# Designing a minibinder against a DUF5666 domain

A protein surface that mixes greasy side chains with charges of both signs poses a chemical problem: a binder must cover the nonpolar groups without stranding the charged ones away from water. The site studied here, on a DUF5666 domain-containing protein from Bacteroidota, is such a surface. The binder was an 89-residue miniprotein. All structures and binding effects described here were computed, and none was measured.

Target sequence: MKPTCIAYTNTNEYNIQTCGFSIRPLKNKLYSDEKTILFVLAIFVSCSLMKADPAKKVNVTYQDGKLKVEALHKVRNASNHFIDQVVVKVNGKEMKTIRLDKQTSTASQLVEIELPDLKKGDQIEVVTRCNEFGKKNGKLIL

Starting binder sequence: SEELARRAARVFERTKIEFRKYKNDPSPGNFNNVKRGFRDMRGVLIEYARRGDQKAADLAALVQRHINAPMVSVRAVADTMQTFADIAA

The two are predicted to dock like this:
Amino acid sequence: MKPTCIAYTNTNEYNIQTCGFSIRPLKNKLYSDEKTILFVLAIFVSCSLMKADPAKKVNVTYQDGKLKVEALHKVRNASNHFIDQVVVKVNGKEMKTIRLDKQTSTASQLVEIELPDLKKGDQIEVVTRCNEFGKKNGKLIL
Amino acid sequence: SEELARRAARVFERTKIEFRKYKNDPSPGNFNNVKRGFRDMRGVLIEYARRGDQKAADLAALVQRHINAPMVSVRAVADTMQTFADIAA
Repeated sequence: MKPTCIAYTNTNEYNIQTCGFSIRPLKNKLYSDEKTILFVLAIFVSCSLMKADPAKKVNVTYQDGKLKVEALHKVRNASNHFIDQVVVKVNGKEMKTIRLDKQTSTASQLVEIELPDLKKGDQIEVVTRCNEFGKKNGKLIL
Repeated sequence: SEELARRAARVFERTKIEFRKYKNDPSPGNFNNVKRGFRDMRGVLIEYARRGDQKAADLAALVQRHINAPMVSVRAVADTMQTFADIAA
């Protein structure tokens, strides 16, 4: 089973246009094409099924032995709705889990993590979790 | 199937409303409202399990344990719902 419905960041209201942003040109010309019809239907179904609120993007940088994580996550109340967990993986292995009880600002969660022993070529993956629903990762290769 | 996925989405969205109340005020009464959503989730998970999804079978069992408990943590409710969403997507 494919989990396509969960991958979408939802809004408070259903919006076909938002989910299928480039659909307009395909609808006019390619609807007689079997593959085009399936593509358009998959876009519509994926966009409307379940609302989660992961971070929109996770920016990861490394400087002076510190991993800096910026999870873009717009919220109305940073004390009630926030990125509550940041997991750092190095070369596929979980190295650190940071738990948070509020968001740095209404726009983002900012976390700075001491990891002085990272080496050139290390593959860093940071997984962020909303305290409601939704996960988003960011990656960095040193 | 598309129909099962639409049913899962409806259950998830209705349960999310009750989850938010429970998150804001973790009480047995608010958890009882979450339980009604969990019963519907279990029904959906059983259908996925009948189609061979072992993760759905495992989650259905966990959901039943949550239904039988007087209360579970807000994090446990959220994790259960996230796993449900992952299965049903």

The target presents Leu49, Met50, Lys51, Asn80, Asn131 and Glu132 on loops, and Asp84, Arg99, Arg129, Phe133, Gly134 and Lys135 on strands. At the start, binder helix 1 lay along the loops and Phe133, while helix 4 faced the strands. Each variant was made from the current lead, the best design so far, and compared with it.

## 1. Ala78→Ile

Ala78→Ile scored far above the starting design and became the current lead. On helix 4, alanine had only grazed the target's Asn131, Glu132 and Phe133, whereas isoleucine packed against Arg129 and Asn131. The larger, branched side chain probably filled unused space.

The binder also shifted. Its Arg75 stopped packing on target Arg129, settled against Arg99 despite their like charges, and hydrogen-bonded to the Leu100 backbone. Binder Phe19 lost its contact with Glu132.

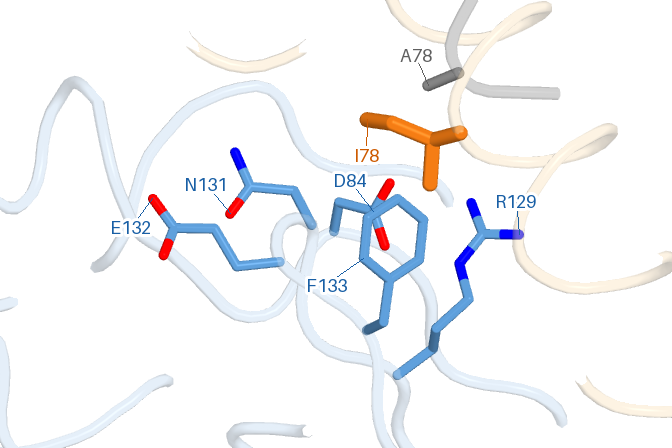
Ala78→Ile is shown near Asp84, Arg129, Asn131, Glu132 and Phe133, with the old side chain gray, the new one orange and target residues blue. Here and below, any dashes link polar atoms that lie close in one sampled model; the text follows the consensus of the predictions, so the two can differ.

## 2. Phe12→Met

With Phe12→Met, the variant scored far below the current lead. The helix 1 phenylalanine had touched both Met50 and Phe133 of the target, but methionine kept only Phe133. The pose moved, binder Ala9 left Leu49, and binder Glu13 and Lys16 lost their hydrogen bonds to the Lys51 backbone. A broad, rigid ring seems to brace this region better than a flexible chain.

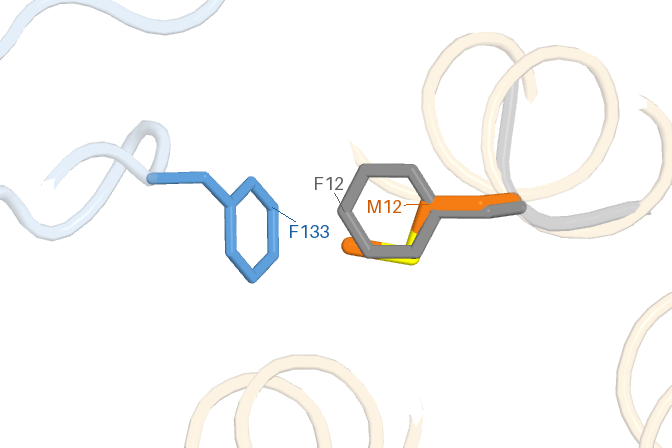
Phe12→Met is shown beside target Phe133, with the old binder laid onto the new pose.

## 3. Ala9→Tyr, Phe19→Gln, Ala88→Ser

Together, Ala9→Tyr, Phe19→Gln and Ala88→Ser scored far below the lead, and no reliable pose emerged. Ala9 had rested on the target's Leu49 and Met50, Phe19 had packed on Phe133, and Ala88 on helix 4 had brushed Met50. Tyrosine may have crowded the loop, or glutamine may have served poorly against a nonpolar ring, but their effects could not be separated.

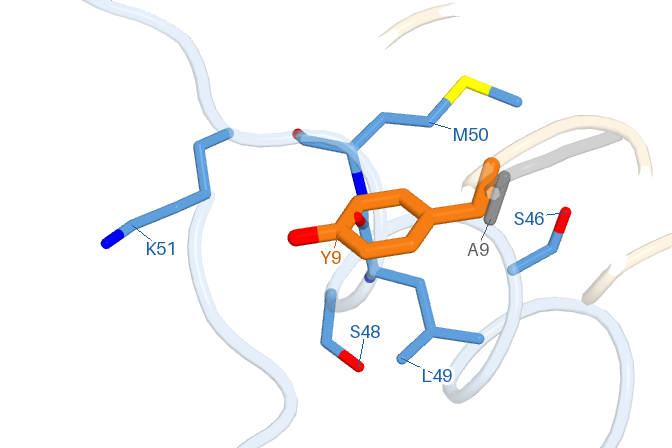
Ala9→Tyr is laid onto the earlier pose near target Leu49, Met50 and Lys51.

## 4. Phe19→Leu

The conservative mutation Phe19→Leu scored far below the current lead. Leucine still packed on target Phe133, but other contacts gave way. Binder Lys23 lost a hydrogen bond to Asn80 and its packing on Glu132, and binder Gln82 lost its bond to the Gly134 backbone. The ring's size and shape may help seat both helices, which hydrophobicity alone would not ensure.

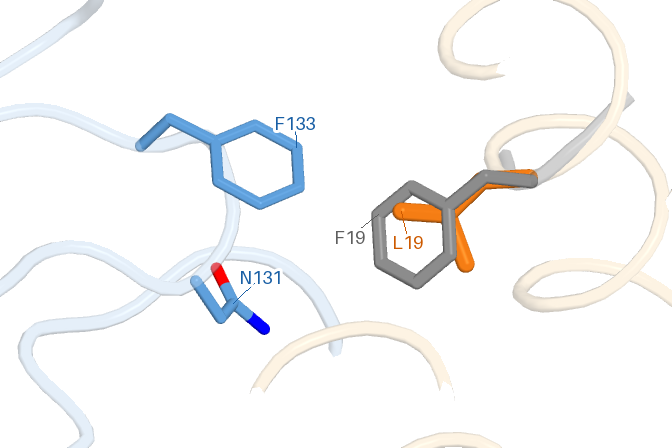
Phe19→Leu is shown beside target Asn131 and Phe133.

## 5. Phe12→Leu, Glu13→Gln, Lys16→Tyr

A variant carrying Phe12→Leu, Glu13→Gln and Lys16→Tyr scored far below the lead and could not be placed with confidence. These helix 1 positions had covered the target's Met50 and Phe133 and hydrogen-bonded to the Lys51 backbone. Losing the Phe12 ring was a plausible cause, given variant 2, although either accompanying mutation could have contributed.

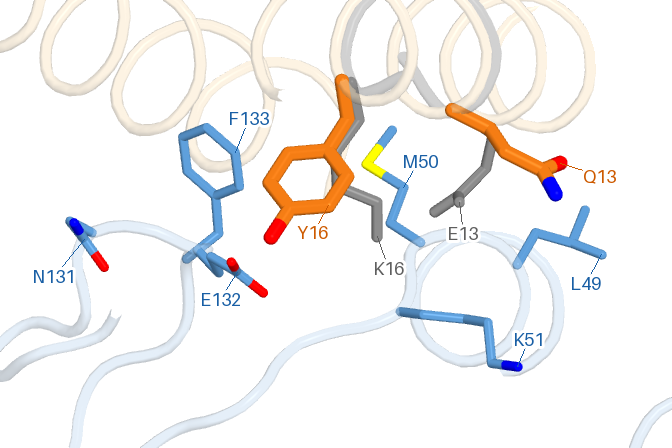
Lys16→Tyr and Glu13→Gln are laid onto the earlier pose near target Met50, Lys51 and Phe133.

## 6. Glu13→Arg, Gln82→Ser, Asp86→Ala

Glu13→Arg, Gln82→Ser and Asp86→Ala scored far below the current lead, leaving the pose uncertain. Arginine introduced a positive charge where Glu13 had met target Lys51. On helix 4, serine was probably too short to replace Gln82, which had packed on Arg129 and Lys135 and bonded to the Gly134 backbone. Alanine could not reproduce the salt bridge from Asp86 to Lys135.

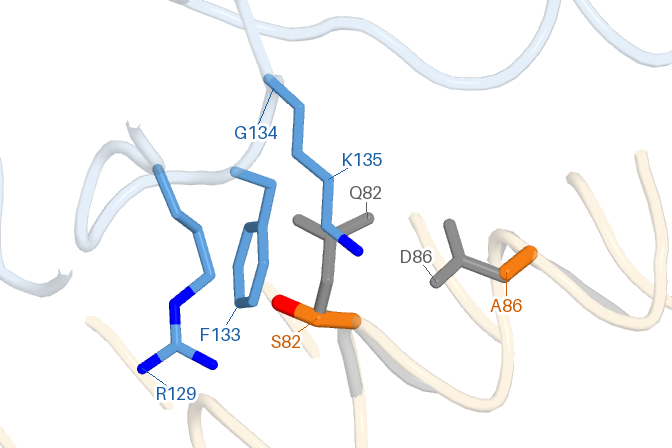
Gln82→Ser and Asp86→Ala are laid onto the earlier pose near target Arg129, Gly134 and Lys135.

## 7. Arg6→Asp, Lys16→Met, Met81→Ile

The combination of Arg6→Asp, Lys16→Met and Met81→Ile scored far below the lead, with no dependable model of the complex. Arg6 had merely skimmed target Leu49, but Lys16 and Met81 had both packed on Phe133. Methionine lacks the amino group that lysine can offer the Lys51 backbone, and isoleucine has less reach than methionine. Either loss might have mattered.

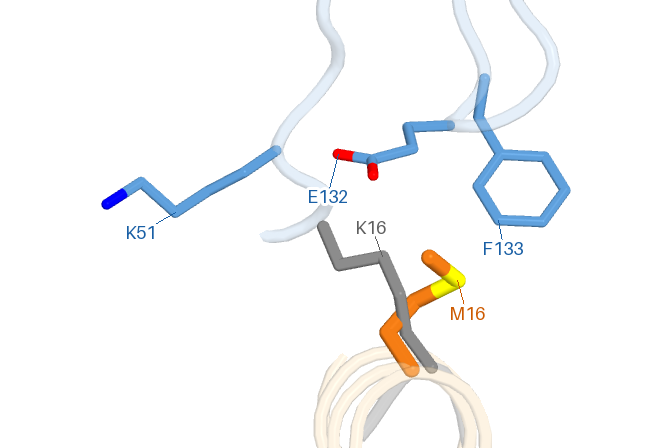
Lys16→Met is laid onto the earlier pose near target Lys51, Glu132 and Phe133.

## 8. Ala8→Val, Arg20→Ala, Asp86→Glu

Ala8→Val, Arg20→Ala and Asp86→Glu gave a variant that scored far below the lead and had no convincing pose. Valine added bulk where Ala8 had lightly touched target Met50. Alanine removed the side chain that had paired with Glu132, while glutamate lengthened the acid that had paired with Lys135. No single mutation could be blamed.

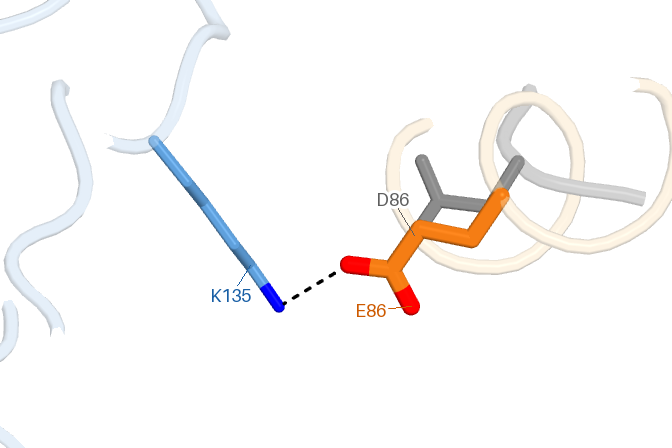
Asp86→Glu is shown beside target Lys135.

## 9. Ala85→Asp

On its own, Ala85→Asp scored far below the current lead, and the binder no longer had a trustworthy pose. This helix 4 alanine had made only faint contact with target Met50. Aspartate probably forced a charge into a tight, nonpolar space, and it also favors helices less than alanine. A residue with little contact can still be hard to replace.

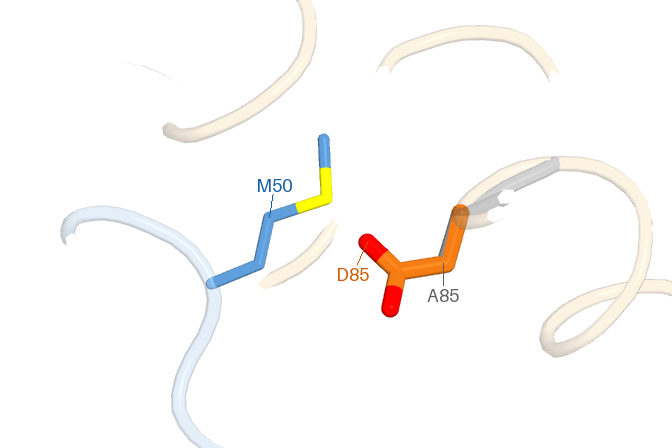
Ala85→Asp is laid onto the earlier pose beside target Met50.

## 10. Ala9→Val, Lys16→Gly, Arg20→Tyr

With Ala9→Val, Lys16→Gly and Arg20→Tyr, the design scored far below the lead and its placement was unresolved. Glycine removed the side chain that had reached the target's Lys51 and Phe133, and it may have loosened helix 1. Valine added bulk beside Leu49 and Met50, and tyrosine could not maintain the salt bridge to Glu132.

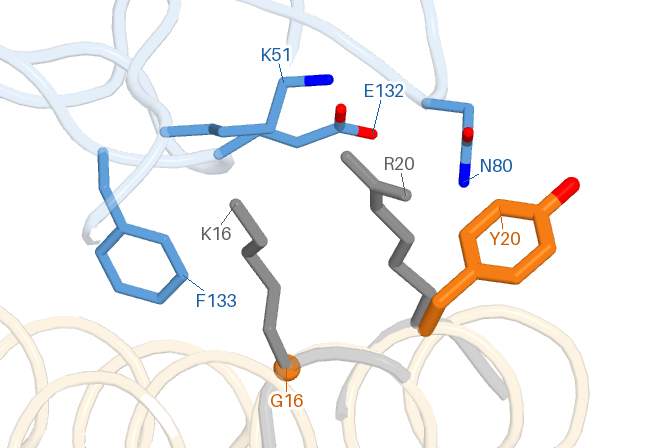
Arg20→Tyr and Lys16→Gly are laid onto the earlier pose near target Lys51, Glu132 and Phe133.

## 11. Arg20→Met, Arg75→Glu

The pair Arg20→Met and Arg75→Glu scored above the current lead and replaced it. Met20 packed against target Glu132, where arginine had formed a salt bridge, so that ion pair was evidently dispensable. Glu75 gave up the packing on Arg99 and the bond to the Leu100 backbone, and scarcely reached Arg99 or Arg129. Better packing or relief of charge repulsion could explain the gain, but neither mutation was tested alone.

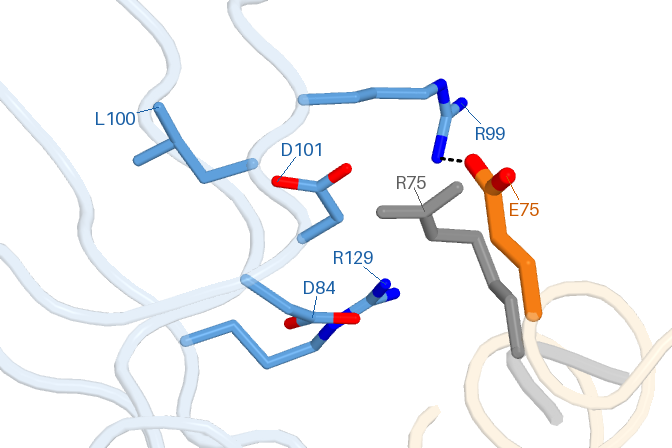
Arg75→Glu is shown near target Asp84, Arg99, Leu100 and Arg129.

## 12. Glu2→Tyr, Lys23→Tyr

Glu2→Tyr with Lys23→Tyr scored far below the current lead, and no credible pose was found. Glu2 had only brushed target Ser46. Lys23, however, had hydrogen-bonded to Asn80 and its backbone while packing and forming a salt bridge with Glu132. A neutral ring could hardly do all this, making position 23 the likelier cause.

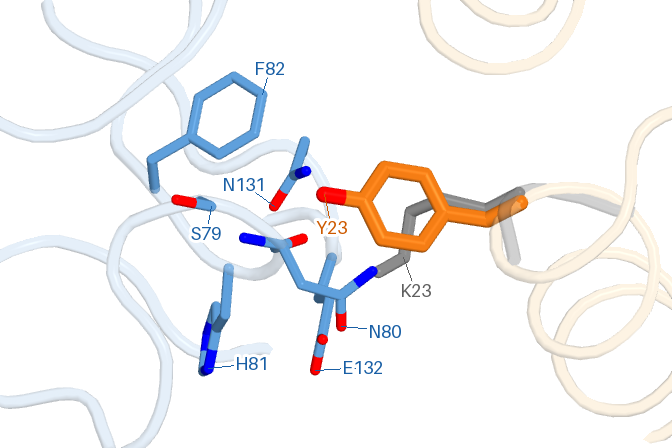
Lys23→Tyr is laid onto the earlier pose near target Asn80, Asn131 and Glu132.

## 13. Arg6→Gln, Met20→Asn, Asp79→Phe

The variant with Arg6→Gln, Met20→Asn and Asp79→Phe scored far below the lead and lacked a well-defined pose. Asp79 on helix 4 had formed salt bridges with the target's Arg99 and Arg129, which phenylalanine could not supply. Asparagine also offered less surface to Glu132 than Met20 had. Arg6, in marginal contact with Ser46, was a less obvious suspect.

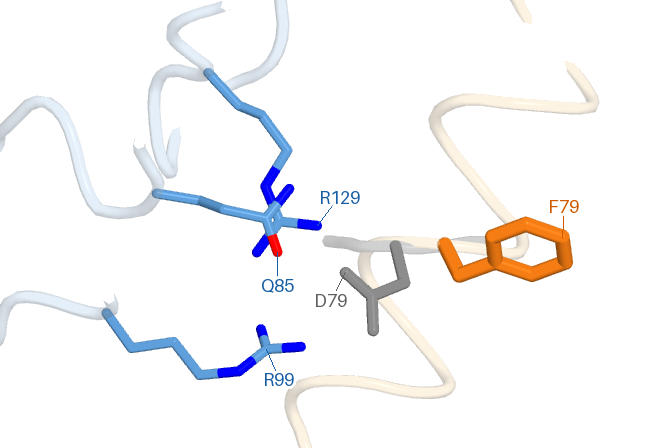
Asp79→Phe is shown near target Gln85, Arg99 and Arg129.

## 14. Ile78→Ala

The reversion Ile78→Ala scored far below the current lead. Isoleucine had packed on the target's Arg129, Asn131 and Phe133, while alanine only grazed Arg129 and Phe133. Binder Gln82 gained contact with Phe133, but Lys23 lost its hydrogen bonds to Asn80 and its salt bridge to Glu132. As in variant 1, bulk at position 78 appeared to help position the whole binder.

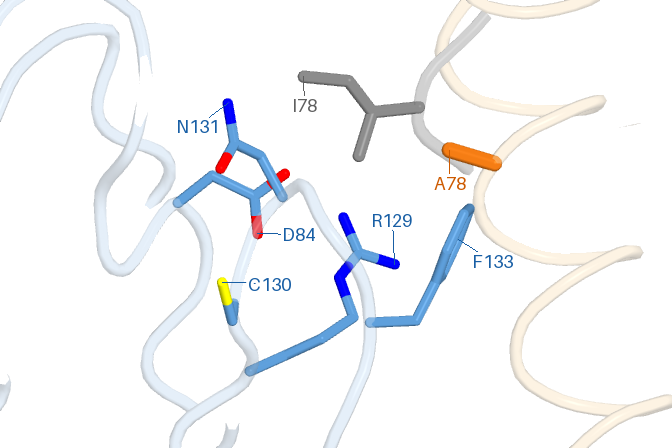
Ile78→Ala is shown near target Arg129, Asn131 and Phe133.

## 15. Lys16→Arg, Ile17→Thr, Glu75→Arg

Lys16→Arg, Ile17→Thr and Glu75→Arg together scored above the current lead, and all three were carried forward. Arg16 kept the hydrogen bond to the target's Lys51 backbone and the contact with Phe133, and added packing on Lys51. Position 17 had no steady target contact before or after. Arg75 again packed on Arg99 despite their like charges. The added contacts may have helped, though credit could not be divided, and glutamate was clearly not required at position 75.

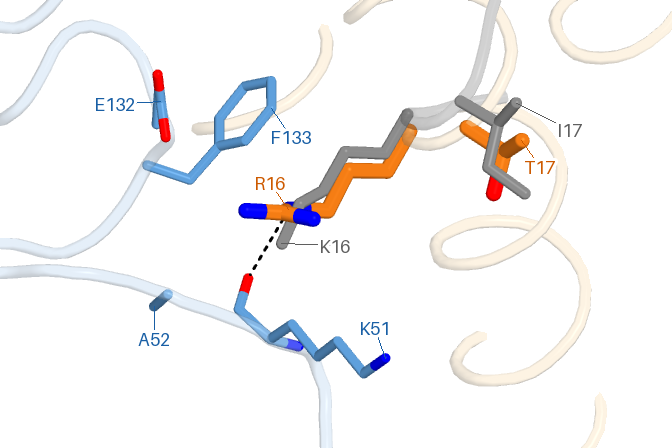
Lys16→Arg and Ile17→Thr are shown near target Lys51, Glu132 and Phe133.

## 16. Arg6→Glu, Arg16→Glu, Arg75→Tyr

Combining Arg6→Glu, Arg16→Glu and Arg75→Tyr produced a variant that scored far below the lead, with its pose in doubt. Arg6 had made no lasting target contact. Glutamate at position 16 could not donate a hydrogen bond to the Lys51 backbone and may have been repelled by target Glu132. Tyrosine also replaced the arginine resting on Arg99.

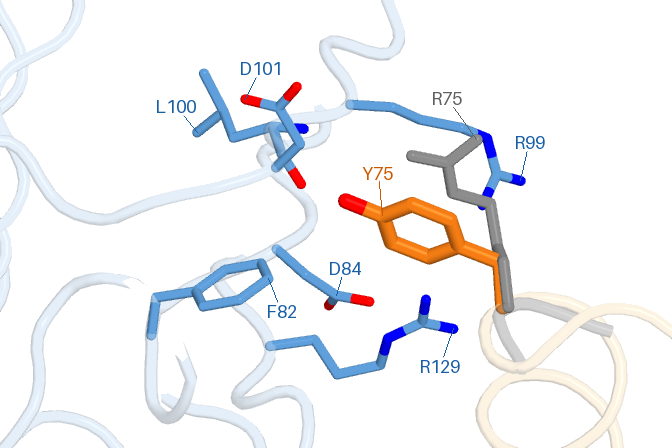
Arg75→Tyr is laid onto the earlier pose near target Asp84, Arg99 and Arg129.

## 17. Phe12→Arg, Glu13→Gln, Arg75→Tyr

Phe12→Arg, Glu13→Gln and Arg75→Tyr scored far below the current lead, and no reliable complex was predicted. Arginine put a charge where Phe12 had packed on the target's Met50 and Phe133, a likely penalty. Glutamine also removed the negative charge beside Lys51, and tyrosine altered the partner of Arg99.

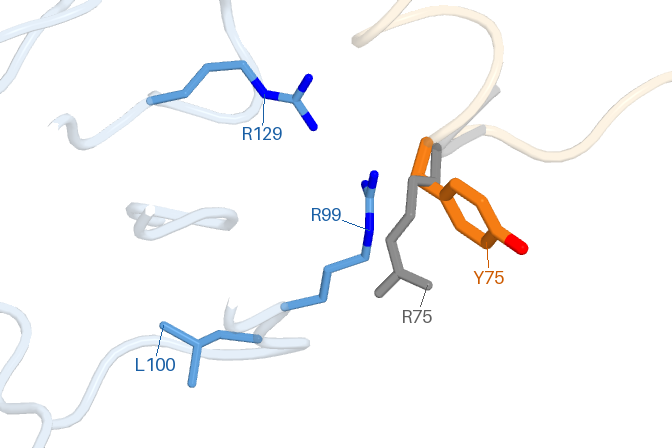
Arg75→Tyr is laid onto the earlier pose near target Arg99, Leu100 and Arg129.

## The resulting design

Variant 15 was the best overall. It scored far above the starting design and had a confidently predicted interface. Its net mutations were Lys16→Arg, Ile17→Thr, Arg20→Met and Ala78→Ile.

Final binder sequence: SEELARRAARVFERTRTEFMKYKNDPSPGNFNNVKRGFRDMRGVLIEYARRGDQKAADLAALVQRHINAPMVSVRAVIDTMQTFADIAA

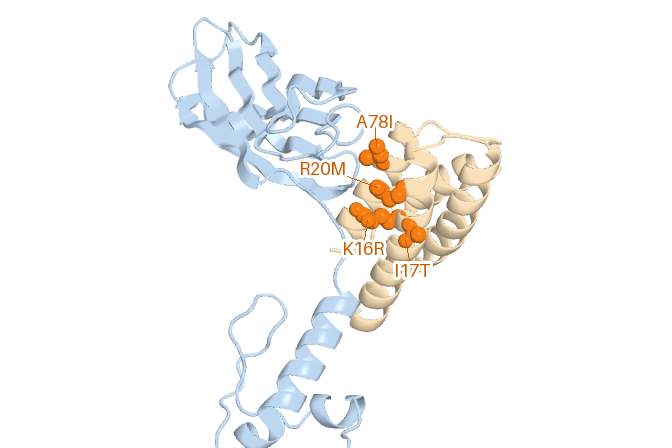
The final complex is shown with the target pale blue, the binder pale orange and side chains that differ from the start as orange spheres.

## What this target wants from a binder

The predictions favored a nonpolar center around the target's Met50 and Phe133. Single mutations gave the firmest evidence, supporting phenylalanine at binder positions 12 and 19, isoleucine over alanine at 78, and alanine over aspartate at 85. Binder Ala9 and Met81 completed this patch.

Around it, the models favored long or charged side chains matched to polar partners, though the evidence came from combined mutations. Binder Glu13 and Arg16 engaged the Lys51 backbone, Lys23 linked Asn80 with Glu132, and Met20 packed on Glu132. On helix 4, Asp79 paired with Arg99 and Arg129, Gln82 bonded to the Gly134 backbone, and Asp86 paired with Lys135. Position 75 accepted either arginine or glutamate.

The predictions argued against replacing the central aromatic rings, shrinking position 78, placing charge against Met50, or stripping the surrounding hydrogen bonds and the salt bridges at positions 23, 79 and 86.